# Fitting a nanobody to a VRR-NUC domain-containing protein

The site on this target, a VRR-NUC domain-containing protein, posed a mixed chemical problem. Acidic and basic side chains lay beside aromatic and aliphatic ones, across helices and an exposed strand, so a binder had to cover nonpolar surface while leaving polar groups with partners.

Target sequence: MKETTLEKYLVKEITKLNGLCLKWVAPGTRGVPDRIIIMPEGKTYFVEMKQEKGKLHPLQKYVHRQFENRDHRVYVLWNKEQVNTFIRMVGGTFGD

Starting nanobody (VHH): QVQLVESGGGLVQAGGSLRLSCAVSGRTFLVASMGWFRQAPGKEREFVAGIYWRIGETYVADSAKGRFTISRDNAKNSVYLQMDSLKPEDTALYYCAASRQLGGKYFGNEEYIDYWGQGTQVTVSS

In silico complex, binder last:
């Protein structure tokens, strides 16, 4: 599945869950995740979209690690199964 | 940053059962999915079973379907592999594995595994 098609699907499904799936930039910092996802109850997620068999650029890997070093996870999604799993995770009522 | 310690391996007769355990410690919030791989002598390491850490959904390789069950215990930060109806072909070194990413078909691709345990031996005698 092409990356742009997968990304539009993600936006649509997040919107159905009363979330915001925003494209964002950080001026002066390349390699930030493609999307910031704002969900109800104060939950925030970062997502990088890739086409199937796509790879992270070294700069993206570095930036993702900087997020993780500060306890912020970056999900990398490259197929519909992963996107569906992510949607269930952020929209589900599983215990934490 | 994440440590995985396997236990529960051993020698068992064909048709028997074993339960493998994997204790997870360190920066466990980084873990999005976990699983088990195995490697028999002279063969490539292969995927056995996986679980999405937070939602509990599981996936089992065709060779183990119906015989192996993966589960988790959030309170103990542990993942288990219940292995029933064991066959000599299941003899292998079993590795606990963890990924920062959500699973699916990418569990069969070791490139996406971020943390490995040291393995626990399972030997099934005929």
């Amino acid at each position: 599945m092409k990356e742009t098609t997968l990304e539009k699907y993600l936006v649509k499904e997040i919107t159905k869950l009363n979330g915001l799936c925003l494209k964002w930039v950080a001026p002066g910092t390349r390699g930030v995740p493609d999307r910031i996802i704002i969900m109800p109850e104060g939950k925030t997620y970062f997502v990088e979209m890739k086409q199937e068999k796509g790879k992270l650029h070294p700069l993206q890997k570095y930036v993702h690690r900087q997020f993780e070093n500060r306890d912020h996870r970056v999900y990398v999604l490259w197929n519909k199964e992963q996107v569906n799993t992510f949607i269930r995770m952020v929209g589900g009522t599983f215990g934490d | 940053q994440v440590q995985l310690v396997e236990s529960g391996g051993g020698l068992v007769q064909a048709g028997g059962s074993l339960r493998l355990s994997c204790a997870v410690s360190g920066r466990t919030f980084l873990v999005a999915s976990m699983g088990w791989f195995r490697q028999a002598p002279g063969k490539e390491r292969e995927f056995v079973a996986g679980i999405y850490w937070r939602i509990g959904e599981t996936y089992v390789a065709d060779s183990a379907k119906g015989r192996f069950t993966i589960s988790r215990d959030n309170a103990k930060n542990s993942v288990y592999l219940q292995m029933d109806s064991l066959k000599p072909e299941d003899t292998a070194l079993y590795y606990c594995a963890a990924s920062r990413q959500l699973g699916g078909k990418y569990f069969g691709n070791e490139e996406y595994i971020d943390y490995w345990g040291q393995g626990t031996q399972v030997t099934v005698s005929s």

All structures and binding outcomes here came from computation, and none was measured. Numbering is sequential along each chain and follows no antibody scheme.

At the start, the binder's Arg27 in CDR1, Glu57 in CDR2 and Arg100 in CDR3 formed salt bridges with target Asp71, Arg88 and Glu68, respectively. Also in CDR3, Gln101 hydrogen-bonded to the backbone of target Val74 and Val76, while Leu102 and Tyr112 supplied nonpolar contacts.

## L30V/N109S

The L30V/N109S design underperformed the starting nanobody in silico. Leu30 in CDR1 had rested against target Glu68, while Asn109 in CDR3 had no steady partner. Valine has less reach than leucine, but the variant could not be placed reliably on the target, so the cause stayed uncertain.

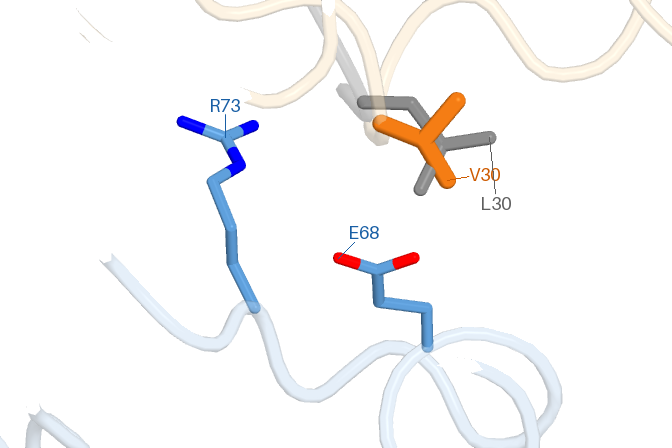
L30V beside target Glu68 and Arg73, with the old side chain in gray, the new one in orange and target residues in blue. Each close-up shows one of several predicted models, with close polar atoms joined by dashes; some don't hold up in repeat predictions, and the text doesn't count them.

## F29K/R54F/K105Y

With F29K/R54F/K105Y, the nanobody was less likely to bind than the start, by the model. Binder Phe29 had contacted target Asp71 and Arg73, and binder Lys105 had grazed Glu81. Arg54 in CDR2 had leaned on target Phe94, close to the like-charged Arg73. Removing that repulsion was not enough in this combination, and no dependable pose emerged to show why.

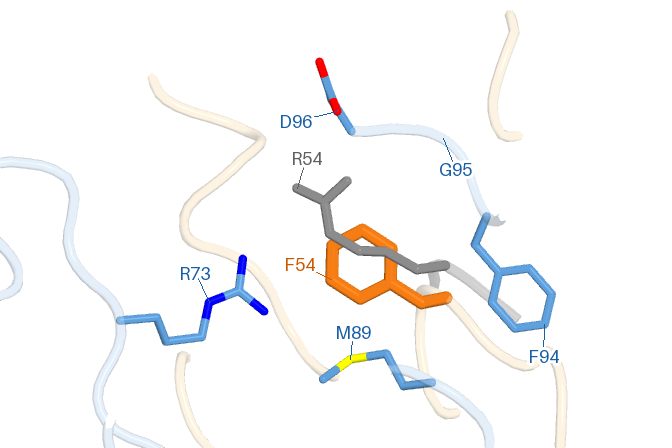
R54F near target Arg73, Met89 and Phe94.

## L102N/Y106L

L102N/Y106L was expected to be a weaker binder than the start. Binder Leu102 had nestled among target Tyr75, Thr85 and Phe86, whereas Tyr106, in the same loop, had no lasting contact. A polar amide probably suited that largely nonpolar patch poorly, although the new geometry was uncertain and the mutations were not separated.

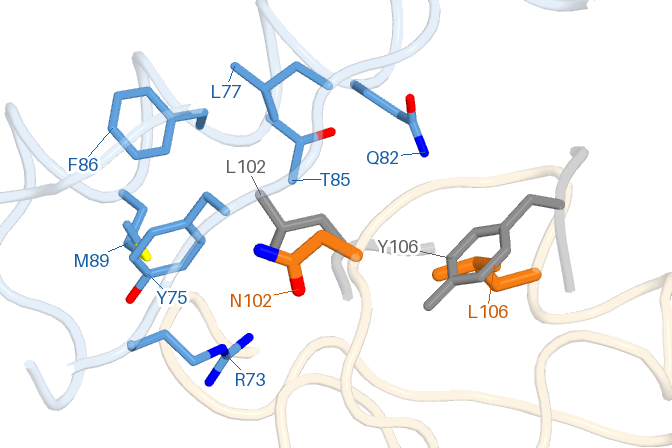
L102N/Y106L with target residues including Tyr75, Thr85 and Phe86.

## G104Q/Y112F

The CDR3 pair G104Q/Y112F underperformed the start in silico. Binder Gly104 had skimmed target Glu81, and binder Tyr112 had lain against Trp78. Glutamine added bulk and restricted the backbone, while phenylalanine removed a hydroxyl. Without a trustworthy model of the complex, either could have been responsible.

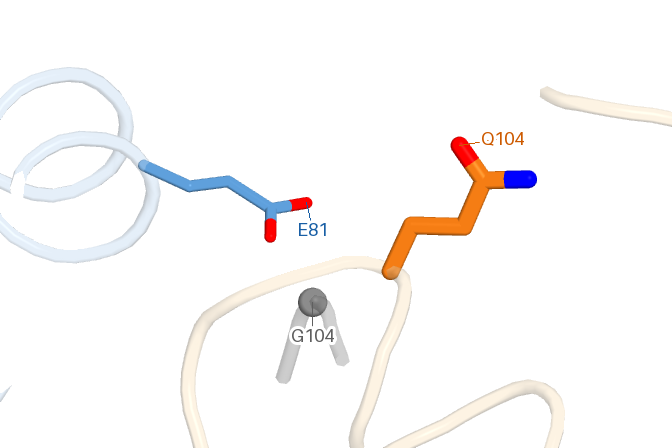
G104Q next to target Glu81.

## E57D/Y112K

By the model, E57D/Y112K made binding less likely, so the starting nanobody remained the best design so far. The mutations shortened the acid paired with target Arg88 and removed the ring that met target Trp78. Both were plausible costs, but the variant's position was too uncertain to confirm them.

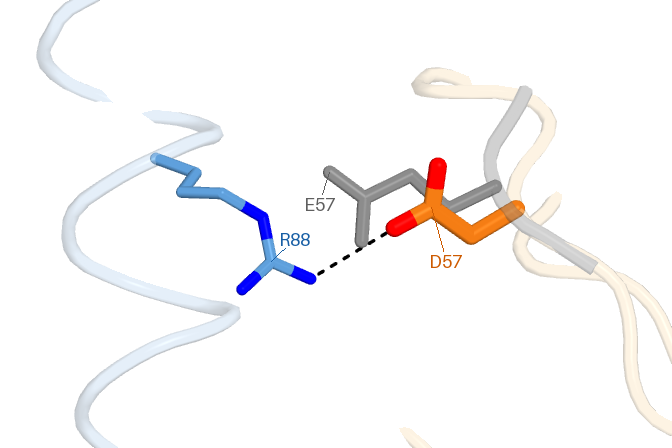
E57D alongside target Arg88.

## F29S/R54D/F107G

F29S/R54D/F107G outperformed the start in silico and became the best design so far. Binder Asp54 formed a salt bridge with target Arg73 and touched Met89, turning a repulsion into an attraction. Binder Ser29 gave up packing against target Asp71 but kept the backbone hydrogen bond to Arg73. Position 107 had no steady contact before or after.

Elsewhere in CDR1, Arg27 gained a hydrogen bond to the backbone of target Asn69, Leu30 reached target Asp71, and Val31 made a backbone hydrogen bond to target Arg73. The charge reversal was the most appealing explanation, though it was not isolated.

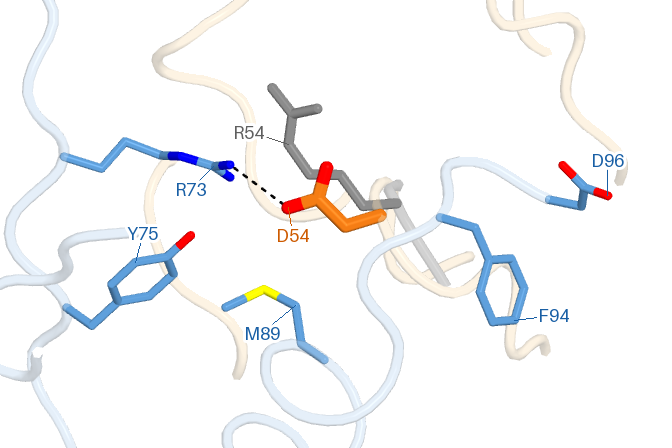
R54D amid target Arg73, Tyr75 and Met89.

## A32V/Y106G

Adding A32V/Y106G gave an expected weaker binder than the best design so far. Val32 in CDR1 packed against target Arg73 and Tyr75, which alanine had only brushed. However, binder Gly106 lost the tyrosine's hydrogen bond and packing with target Glu81, the nanobody shifted, and its Asp54 left target Met89. Those losses may have outweighed the new packing.

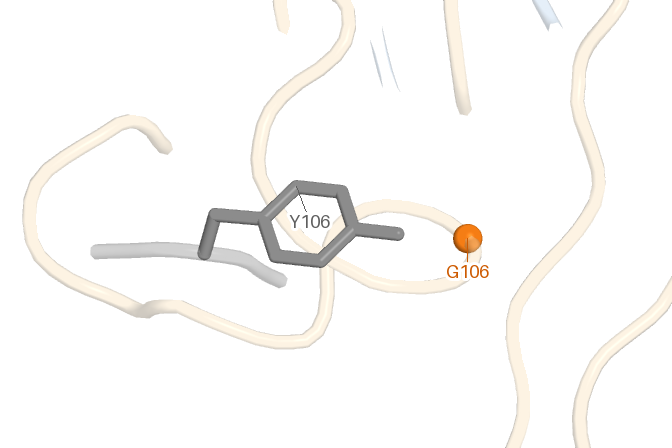
Y106G with the old binder laid onto the new pose and no target residue close enough to draw.

## R27D/A32Y/Y106K

The R27D/A32Y/Y106K design was far less likely to bind, by the model, than the best design so far. Binder Arg27 had paired with target Asp71 and hydrogen-bonded to the backbone of Glu68 and Asn69. Aspartate could not donate those bonds and would have faced a like charge. Crowding at binder position 32, or losing the Tyr106 contacts with target Glu81, may also have mattered, but no reliable pose was found.

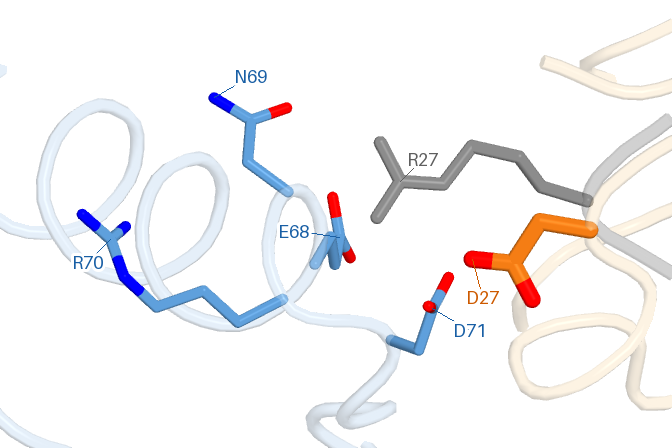
R27D laid onto the earlier design's pose, near target Glu68, Asn69 and Asp71.

## G103V/K105G

In silico, G103V/K105G outperformed the best design so far by a wide margin, and both mutations were carried forward. Binder Val103 packed against target Trp78, which glycine had hardly reached, and binder Tyr106 joined it there. Gly105 surrendered the lysine's salt bridge to target Glu81. Covering the indole may have been worth more than an exposed ion pair, or moving a glycine along CDR3 may have eased the loop's shape.

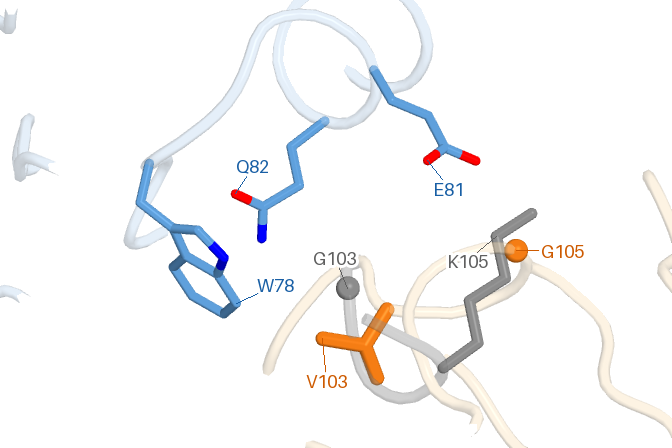
G103V/K105G beside target Trp78, Glu81 and Gln82.

## E57D/Y106R

E57D/Y106R was expected to bind more weakly than this improved design. Binder Asp57 retained the salt bridge to target Arg88 but lost the packing of the longer glutamate. Binder Arg106 paired with target Glu81, at the price of the tyrosine's contact with Trp78 and hydrogen bond to Glu52. The extra salt bridge apparently did not repay what was lost.

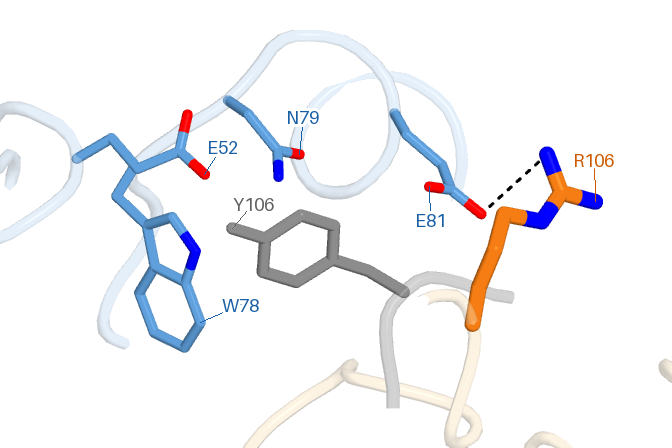
Y106R with target Glu52, Trp78 and Glu81.

## L102Q/V103I/G105N

The triple mutation L102Q/V103I/G105N greatly underperformed the best design so far in silico. Binder Leu102, which had covered target Tyr75, Thr85 and Phe86, was again replaced with an amide, and again no convincing complex resulted. That suggested a need for a nonpolar side chain, although enlarging Val103 by target Trp78 or losing the flexible Gly105 could have contributed.

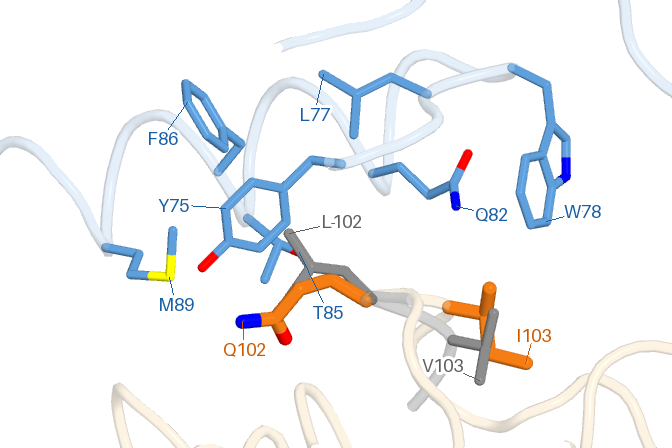
L102Q/V103I laid onto the earlier design's pose, by target Tyr75, Trp78, Thr85 and Phe86.

## A32V/G104F

A32V/G104F was more likely to bind, by the model, and replaced the best design so far. Binder Val32 again packed against target Arg73 and Tyr75, while Phe104 in CDR3 found no steady partner. Binder Val103 and Tyr106 both left target Trp78, and Tyr106 lost its bond to target Glu52.

The contacts explained this only partly. Valine may have filled a useful space, but it had also appeared in the unsuccessful A32V/Y106G, and Phe104 could have acted through loop shape.

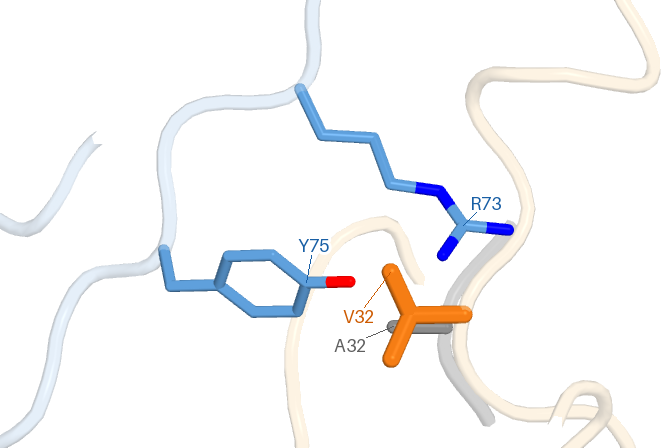
A32V next to target Arg73 and Tyr75.

## L30W/Y52F

With L30W/Y52F, the nanobody was expected to be a much weaker binder than the best design so far. Binder Trp30 kept the leucine's contact with target Glu68 but lost Asp71. Binder Phe52 met target Thr85 as tyrosine had, and Val103 returned to target Trp78. A bulky indole may have fitted CDR1 poorly, but these modest changes did not account for so large a drop.

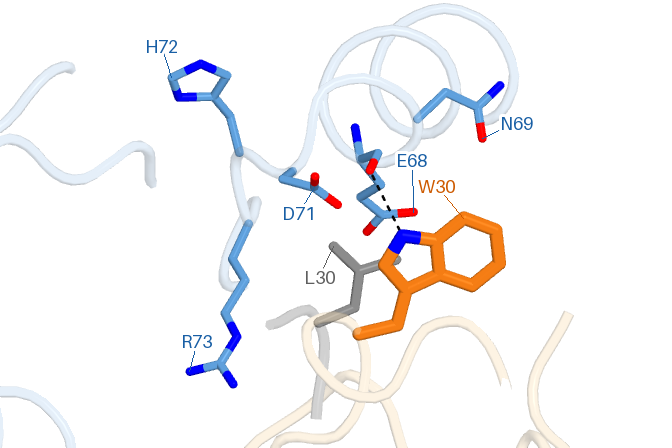
L30W near target Glu68, Asp71 and Arg73.

## V31L/D54N/Y106P

V31L/D54N/Y106P heavily underperformed the best design so far in silico. Binder Asn54 still touched target Met89 but lost the salt bridge to Arg73, and binder Leu31 lost the backbone hydrogen bond to that same arginine. Pro106 in CDR3 packed against target Glu81, and binder Arg27 and Leu30 gained contacts, without rescuing the design. Since asparagine nearly matches aspartate in size, the missing charge was one likely cause.

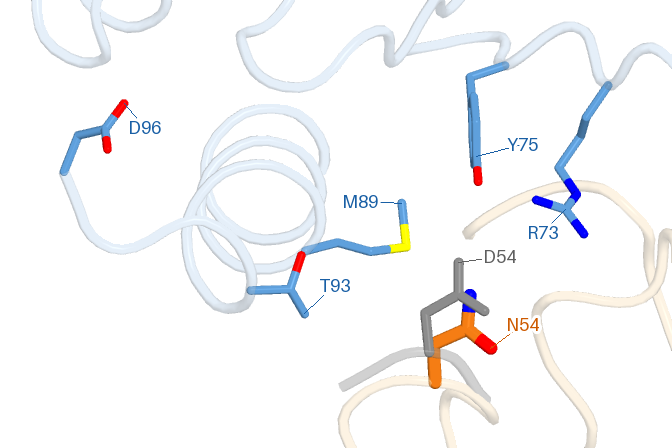
D54N with target Arg73, Tyr75 and Met89.

## S29F/V32L/Y112A

By the model, S29F/V32L/Y112A was much less likely to bind than the best design so far. Binder Phe29 added packing against target Asp71 and Arg73, and Leu32 still met target Arg73 and Tyr75. However, binder Leu30, Val31 and Gln101 lost contacts with target Asp71, Arg73 and Tyr75, respectively, perhaps through crowding. Binder Ala112 also lost the tyrosine's hold on target Trp78, another plausible cost.

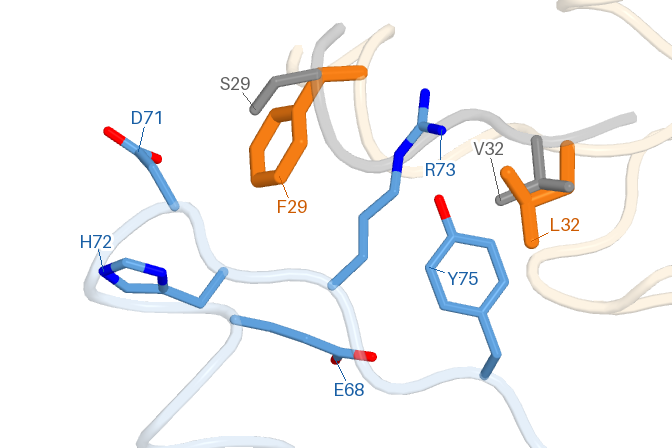
S29F/V32L beside target Asp71, Arg73 and Tyr75.

## D54R/G105K/Y106R

D54R/G105K/Y106R was expected to bind far more weakly than the best design so far. Binder Arg54 stayed against target Met89 but could not pair with Arg73, which also lost its hydrogen bond with binder Val31. In CDR3, Lys105 only grazed target Glu81, and Arg106 had no steady contact. The added positive charges thus bought no salt bridge and removed one, which probably contributed.

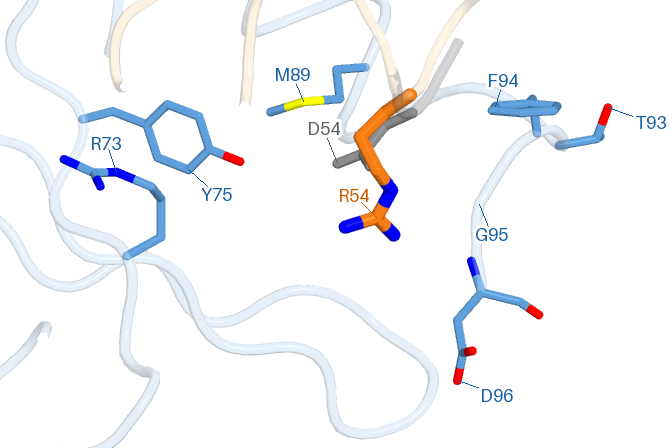
D54R among target Arg73, Met89 and Phe94.

## L30V/Y106G/N109S

L30V/Y106G/N109S performed about level with the best design so far in silico and was not kept. Binder Val30 held target Glu68 but released Asp71, which binder Ser29 picked up. Binder position 109 still had no steady partner. Tyr106 had by now only brushed target Glu81, which may explain why its removal was tolerated here.

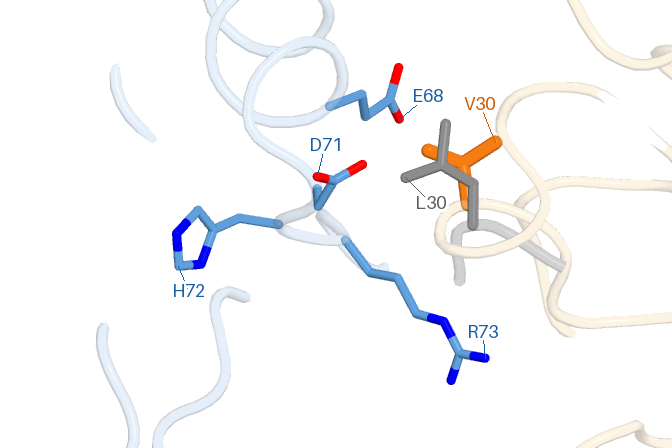
L30V with target Glu68, Asp71, His72 and Arg73.

## L30V/Y106G

L30V/Y106G was about as likely to bind as the best design so far, by the model, and was also left behind. Binder Ser29 again took over the contact with target Asp71 that Val30 lost, and binder Gly106 skimmed Glu81. The similar outcomes with and without N109S suggested that this mutation mattered little here. L30V/N109S had underperformed in the starting nanobody, so tolerance seemed to depend on the surrounding loops.

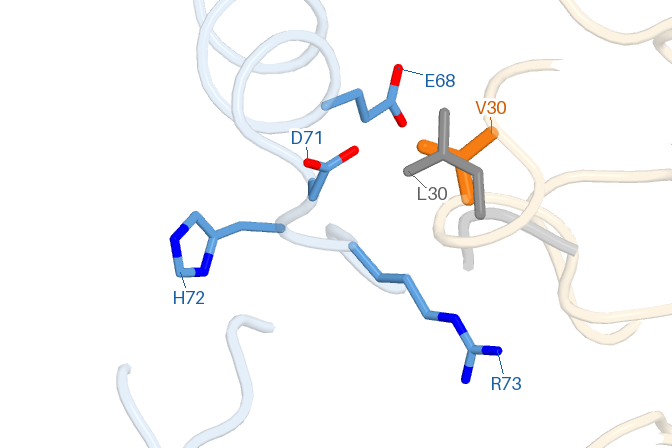
L30V near target Glu68, Asp71, His72 and Arg73.

## The best design and what the target wants

The best design overall came from the A32V/G104F step and carried F29S/A32V/R54D/G103V/G104F/K105G/F107G. It far outperformed the start in silico, with a confidently predicted interface.

Final sequence: QVQLVESGGGLVQAGGSLRLSCAVSGRTSLVVSMGWFRQAPGKEREFVAGIYWDIGETYVADSAKGRFTISRDNAKNSVYLQMDSLKPEDTALYYCAASRQLVFGYGGNEEYIDYWGQGTQVTVSS

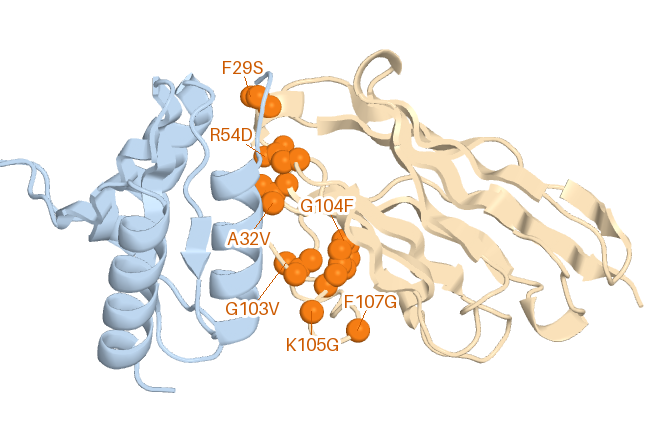
The whole final complex, with the target in pale blue, the binder in pale orange and side chains that differ from the start as orange spheres.

The predictions favored charges matched to their local partners: binder Arg27 against target Asp71, Asp54 against target Arg73, and a full-length Glu57 against target Arg88. Binder Arg100 paired with target Glu68, Gln101 bonded to the target strand, and Ile55 met target Met89, though none of these three was mutated.

They also favored nonpolar side chains of fitting size, with binder Leu102 on target Tyr75, Thr85 and Phe86, and Tyr112 on target Trp78. In CDR1, Ser29 and Val31 made backbone hydrogen bonds to target Arg73, with moderately sized Leu30 and Val32 packing alongside. The CDR3 stretch Val103, Phe104 and Gly105 ended with little direct contact, so any benefit may have come from loop shape.

Designs fared worse when they included a neutral or positive replacement for Asp54, an acid at 27, an amide at 102, bulky residues at 30 or 32, or a substitute for Tyr112. Because mutations came in groups, these remained inferences, best supported where the pattern recurred: an acid at binder position 54, leucine at 102 and tyrosine at 112.